The target was the probable GTP-binding protein EngB, from bacteria.

Target sequence: MPARFIISAARPEQFPPEGDPEVAFLGRSNVGKSSLLNALVGAEGLGKKGLAFTSSRPGCTQFINFYQVDGGFRFVDLPGYGFAKVPQEKSREWKALIEKYLSDRNALRLCVILLDARRGWMEKDIELRDWLEHNGLPYVVAATKVDKLKSQRERHHSLRALRNGYSGEILECSATTGRGVREIWQAISKIKTKQ

Starting nanobody (VHH), numbered sequentially along the chain: QVQLVETGGGLVQAGGSLRLSCAASGNIISIRNAGWFRQAPGKQRELVAAITGSGSTNYADSVKGRFTISRDNTKGSVYLQMNSLKPEDTAVYYCAALILTYSNLLTEYWGRGTQVTVSS

All structures and binding outcomes here were computational predictions, and none was measured.

## Mutant 1: L98S

L98, in the binder's CDR3, rested against target residues N106 and R109. Replacing it with serine was predicted to be very harmful, and the starting design remained the running best. The mutant could not be placed reliably on the target, perhaps because the small polar side chain removed nonpolar bulk that helped seat the loop.

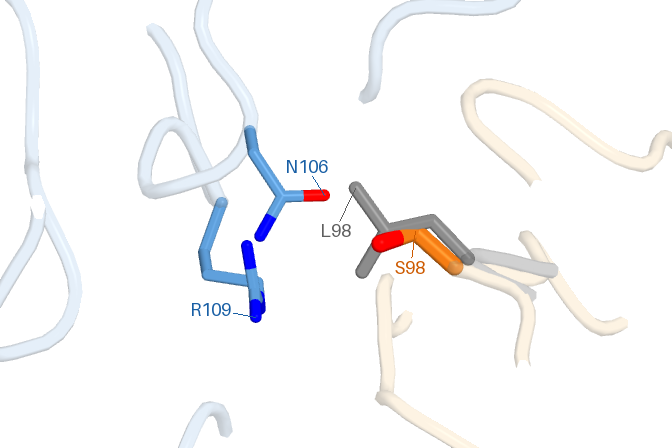
L98S laid onto the starting pose near target N106 and R109, with the old side chain gray, the new one orange and target residues blue. The close-ups each come from a single predicted structure, whose polar contacts are dashed; the discussion ignores those that don't recur across predictions.

## Mutant 2: L106I

The binder's L106 (CDR3) lay against target R109 and P138, and its backbone hydrogen-bonded to R109. With isoleucine here, predicted affinity decreased. I106 kept the side-chain contacts but lost the backbone bond, while binder N33 gained a hydrogen bond to target N106. Branching close to the backbone may have shifted the loop unfavorably.

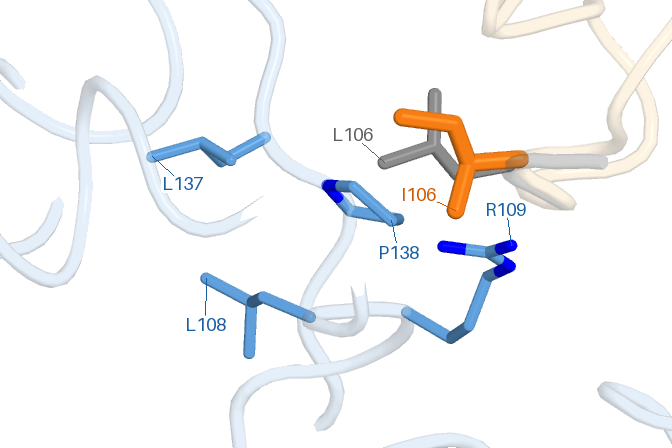
L106I with target L108, R109, L137 and P138.

## Mutant 3: L98M

Methionine replaced the binder leucine that contacted target N106 and R109. The substitution was predicted to be harmful. M98 touched R109 but not N106. Elsewhere, binder S30 gained a hydrogen bond to the target's G136 backbone and binder L100 reached target L137. A flexible, unbranched chain probably fitted this spot less well than leucine.

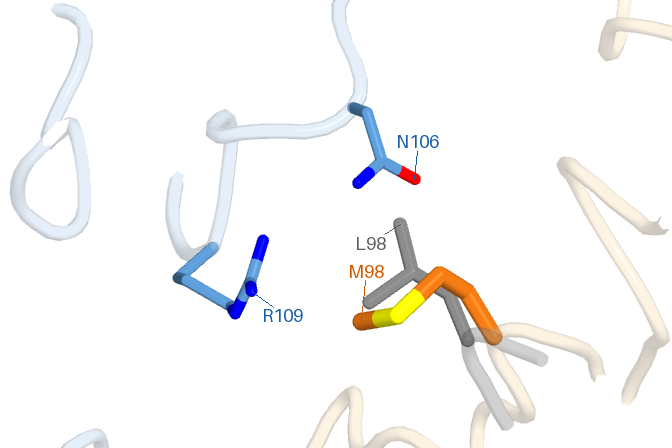
L98M beside target N106 and R109.

## Mutant 4: S56K

S56, in the binder's CDR2, only grazed target K100 and D104. Lysine in its place decreased predicted affinity. The new positive charge sat close to target K100, and binder S54 lost its backbone hydrogen bond to D104. Repulsion with no offsetting interaction was a plausible cause.

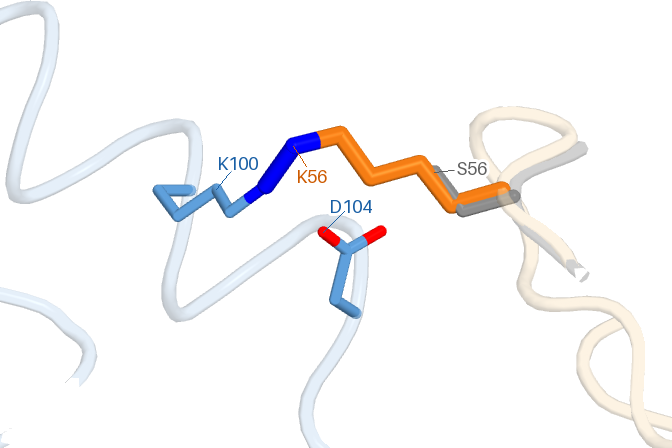
S56K near target K100 and D104.

## Mutant 5: S30A

The binder's S30 (CDR1) made only glancing contact with target G136. The change to alanine was predicted to be helpful, and this mutant became the running best. A30 was just as peripheral, but binder R32 now lay against G136. Removing the hydroxyl may have let CDR1 settle closer, an indirect benefit.

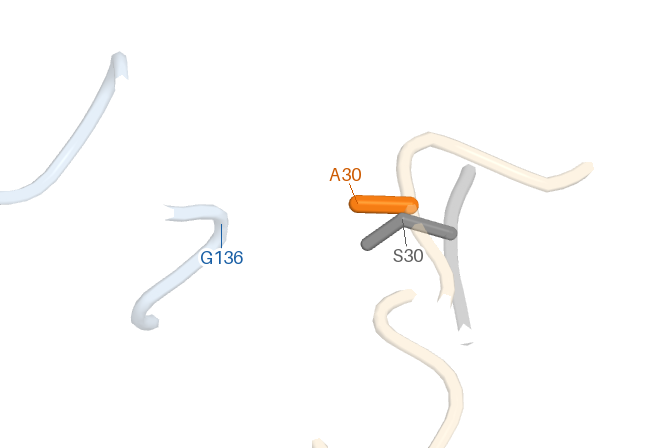
S30A next to target G136.

## Mutant 6: L98I

On the S30A background, isoleucine replaced binder L98, the neighbor of target N106 and R109. Predicted affinity decreased sharply. I98 hardly reached either residue, and binder R32 lost its contact with target G136. The two amino acids are isomers, so shape was likely more important than hydrophobicity alone.

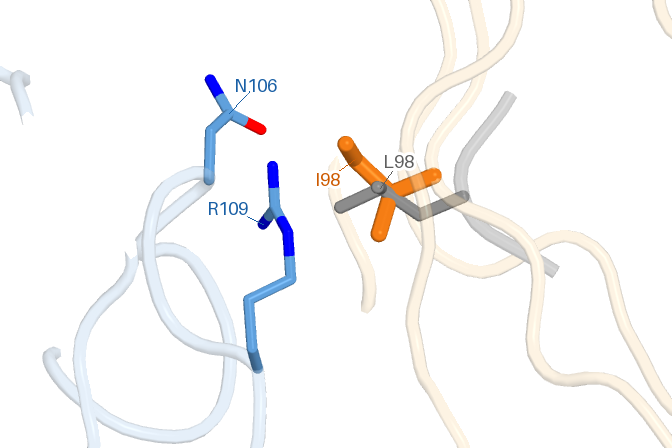
L98I with target N106 and R109.

## Mutant 7: G53N

G53, in the binder's CDR2, formed a backbone-to-backbone hydrogen bond with target S103. Asparagine increased predicted affinity, making S30A/G53N the running best. N53 hydrogen-bonded to both the backbone and side chain of S103, and also to target N135. Its amide, which can donate and accept hydrogen bonds, apparently engaged polar groups that glycine could not reach.

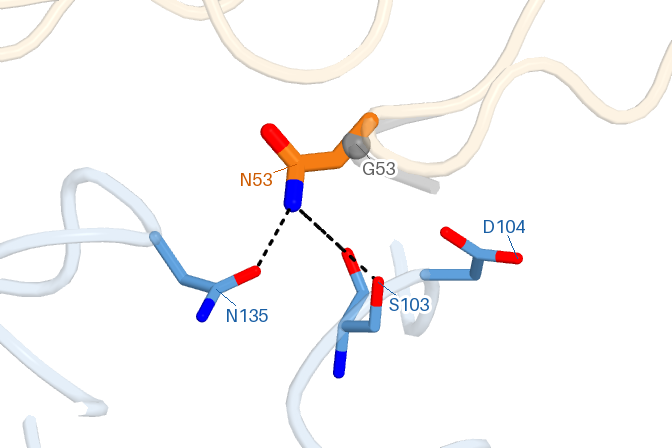
G53N among target S103, D104 and N135.

## Mutant 8: R32H

The binder's R32 (CDR1) hydrogen-bonded to the backbones of target L102, S103 and N135 and lay against G136 and L137. Histidine was predicted to be very harmful. H32 retained only the L137 contact, and binder N53 lost its bonds to S103. The short ring probably could not match arginine's reach or its ability to donate to several backbone carbonyls at once.

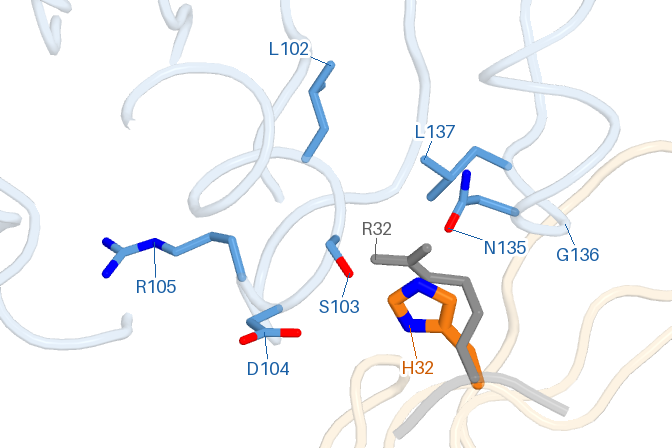
R32H with target L102 to R105 and N135 to L137.

## Mutant 9: L106S

In the running best, binder L106 sat against target R109 and P138. A large decrease in predicted affinity followed its replacement by serine. S106 touched only P138. Binder R32 traded its usual backbone partners for those of target R105 and L108, and binder N53 gained a bond to the target's N135 backbone. Losing leucine's bulk seemed to disturb the interface well beyond CDR3.

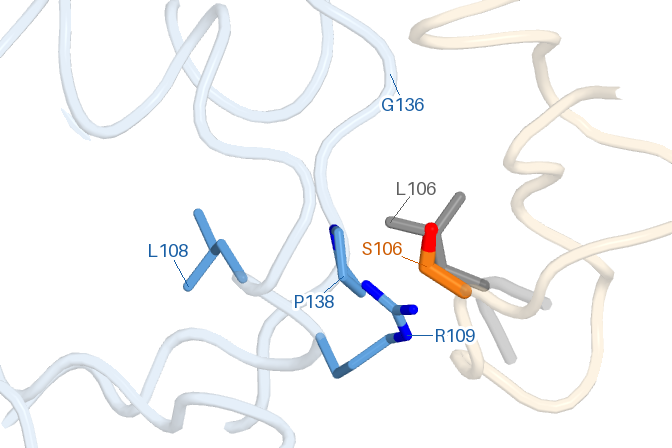
L106S with target L108, R109, G136 and P138.

## Mutant 10: L98E

Glutamate replaced binder L98, which at this stage rested on target N106. It was predicted to be strongly harmful. E98 formed a salt bridge with target R109, but binder L106 lost contact with that arginine and binder N53 lost its bond to the target's S103 side chain. The charge pair probably could not repay the lost packing and the cost of stripping water from a carboxylate.

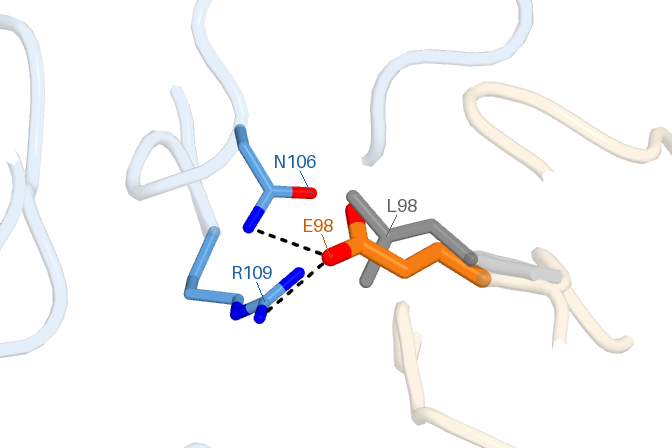
L98E beside target N106 and R109.

## Mutant 11: S54L

The binder's S54 (CDR2) hydrogen-bonded to target D104 through both backbone and side chain. With leucine, predicted affinity decreased greatly. L54 leaned on target S103 instead, the D104 bonds disappeared, and binder N53 lost its bonds to S103. A bulky side chain with no hydroxyl likely disrupted this tight polar network.

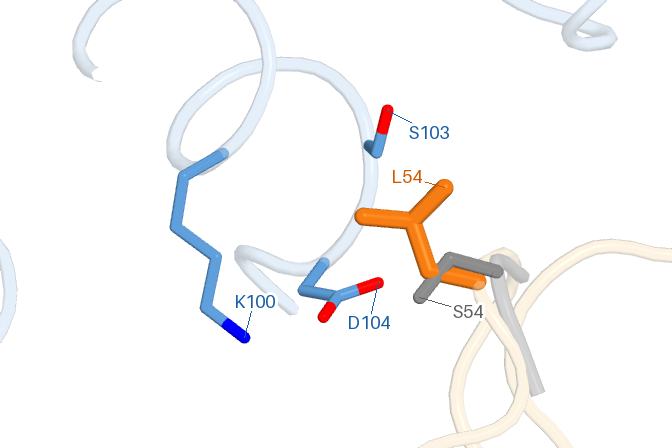
S54L near target K100, S103 and D104.

## Mutant 12: S56R

Binder S56, in faint contact with target K100 and D104, was changed to arginine. This was predicted to be harmless but of no clear benefit, so it was not kept. R56 sat near the like-charged K100, as lysine had, but also formed a salt bridge with D104. Binder N53 gained a backbone bond to D104 and lost its bond to the target's S103 side chain. Gains and losses may have roughly cancelled.

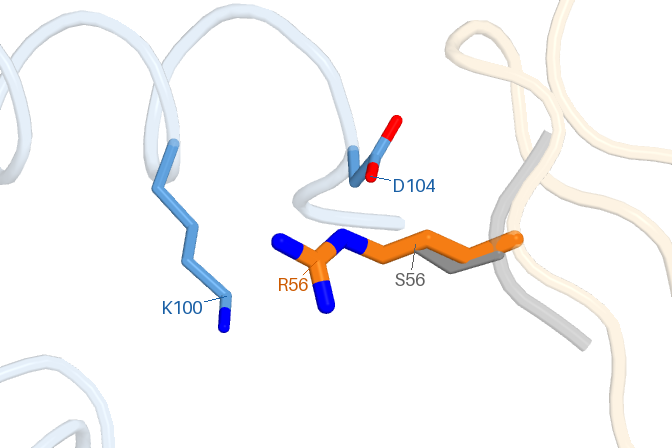
S56R with target K100 and D104.

## Mutant 13: L100R

L100, in the binder's CDR3, covered target G136 and P138. Arginine here was predicted to be harmful. R100 kept those contacts, added target L137 and hydrogen-bonded to its backbone, yet binder R32 lost contact with G136. The longer, charged side chain may have crowded R32 at this largely nonpolar patch.

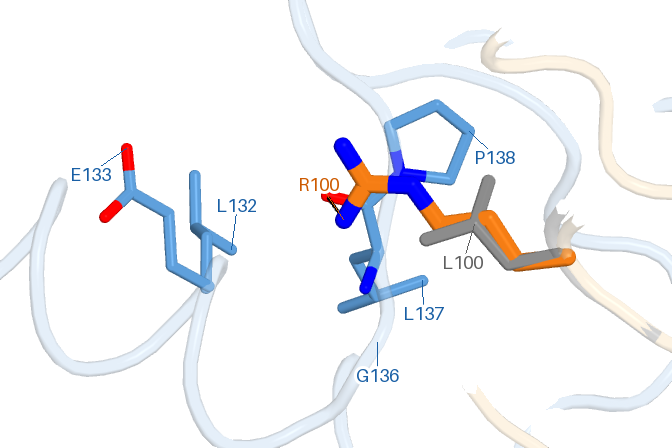
L100R with target L132, E133, G136, L137 and P138.

## Mutant 14: L105P

The binder's L105 (CDR3) lay along target K190. Predicted affinity decreased when it became proline. P105 merely brushed target K190, I191 and T193, and binder N104 lost both its contact with target P138 and its hydrogen bond to the Y139 backbone. Proline's rigid ring probably reshaped this stretch of the loop.

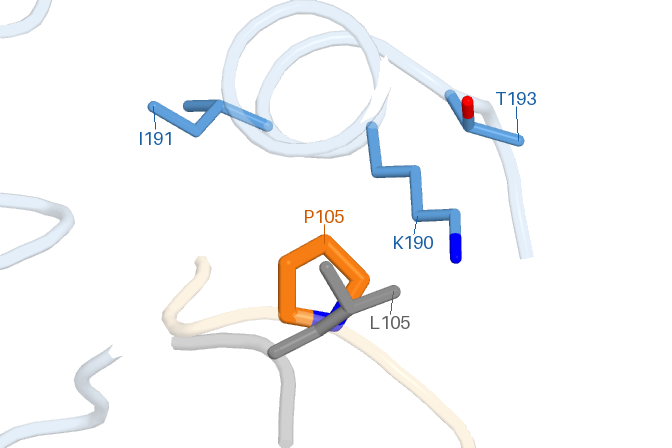
L105P near target K190, I191 and T193.

## Mutant 15: L98G

Glycine removed the side chain of binder L98, which had contacted target N106. The substitution was predicted to be severely harmful. As with serine, no reliable bound arrangement emerged, again suggesting that leucine's bulk helped hold CDR3 in position.

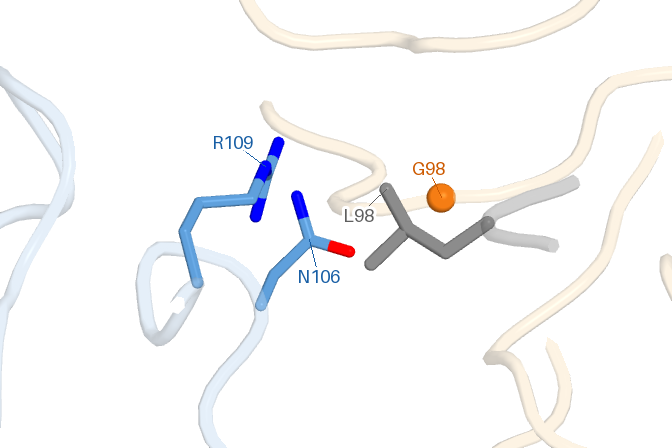
L98G laid onto the earlier design's pose, beside target N106 and R109.

## Mutant 16: L100V

Valine replaced binder L100, which spanned target G136 and P138. The decrease in predicted affinity was large. V100 touched G136 but no longer P138, and binder R32 lost its own G136 contact. Valine was probably too short to cover the patch.

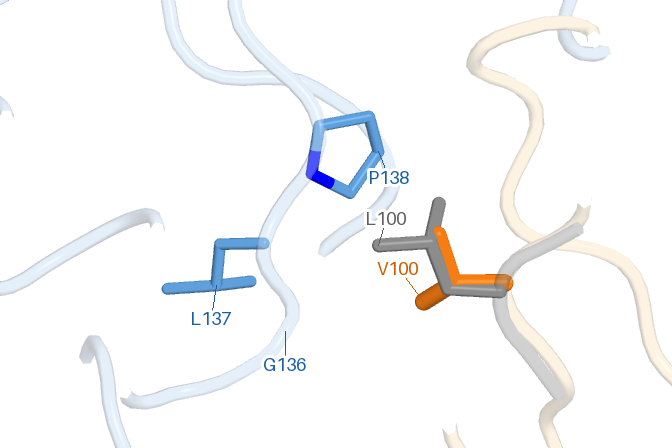
L100V with target G136, L137 and P138.

## Mutant 17: L100F

The same binder leucine, over target G136 and P138, was changed to phenylalanine. This was predicted to be very harmful. F100 contacted target G136, L137 and P138, but binder R32 came away from G136, and binder N104 lost its hold on P138 and the target's Y139 backbone. The ring likely displaced its neighbors. Every replacement tried at this position cost R32 its G136 contact.

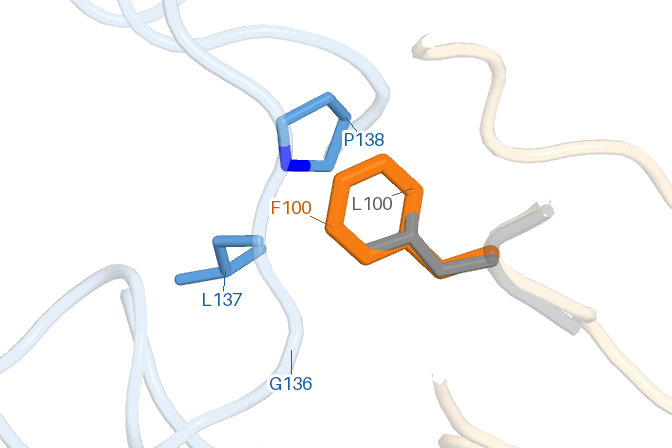
L100F with target G136, L137 and P138.

## Mutant 18: L98I

Isoleucine was tried again at binder L98, now on the S30A/G53N background, where leucine touched target N106. Predicted affinity decreased, though less steeply than on the earlier background. This time I98 lay against both target N106 and R109, so the contacts did not explain the loss.

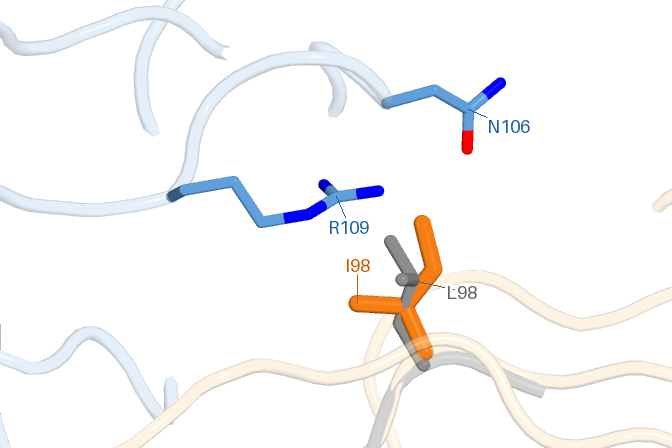
L98I on the S30A/G53N background, with target N106 and R109.

## Final design

The best design overall was S30A/G53N. Its predicted affinity was far higher than that of the starting nanobody, and its interface was modelled with confidence.

Final sequence: QVQLVETGGGLVQAGGSLRLSCAASGNIIAIRNAGWFRQAPGKQRELVAAITNSGSTNYADSVKGRFTISRDNTKGSVYLQMNSLKPEDTAVYYCAALILTYSNLLTEYWGRGTQVTVSS

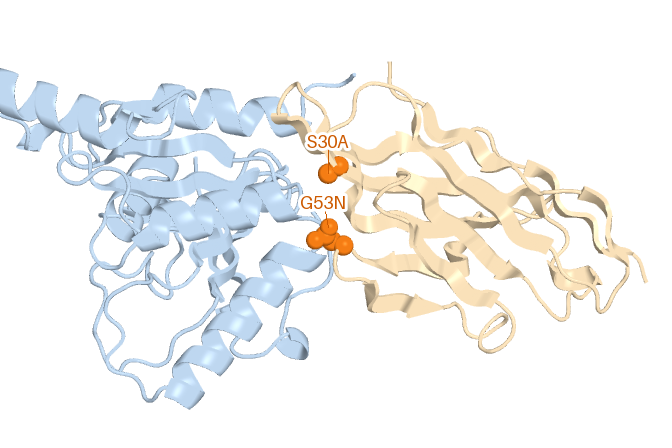
The whole final complex, with the target pale blue, the binder pale orange and the side chains changed by S30A/G53N as orange spheres.

## What the predictions favored

Around target L102, S103, D104 and N135, the predictions favored well-placed hydrogen-bonding groups. On the binder, these were the long arginine at 32, the asparagine amide at 53 and the small serine at 54. Binder N33 and T52 also bonded to D104, but were never varied. At the edge, alanine was preferred to serine at binder position 30, while position 56 tolerated arginine without gain and fared worse with lysine.

Across target N106, R109, G136, P138 and K190, the predictions favored the CDR3 leucines at binder positions 98, 100, 105 and 106, with binder N104 bonding to the target's Y139 backbone. Every substitution tried at these leucines decreased predicted affinity, so the changes to avoid included smaller, beta-branched, aromatic or charged side chains where tested, methionine at 98 and proline at 105. A new salt bridge or extra contact was no guarantee of a predicted gain, especially when neighboring residues lost their own interactions.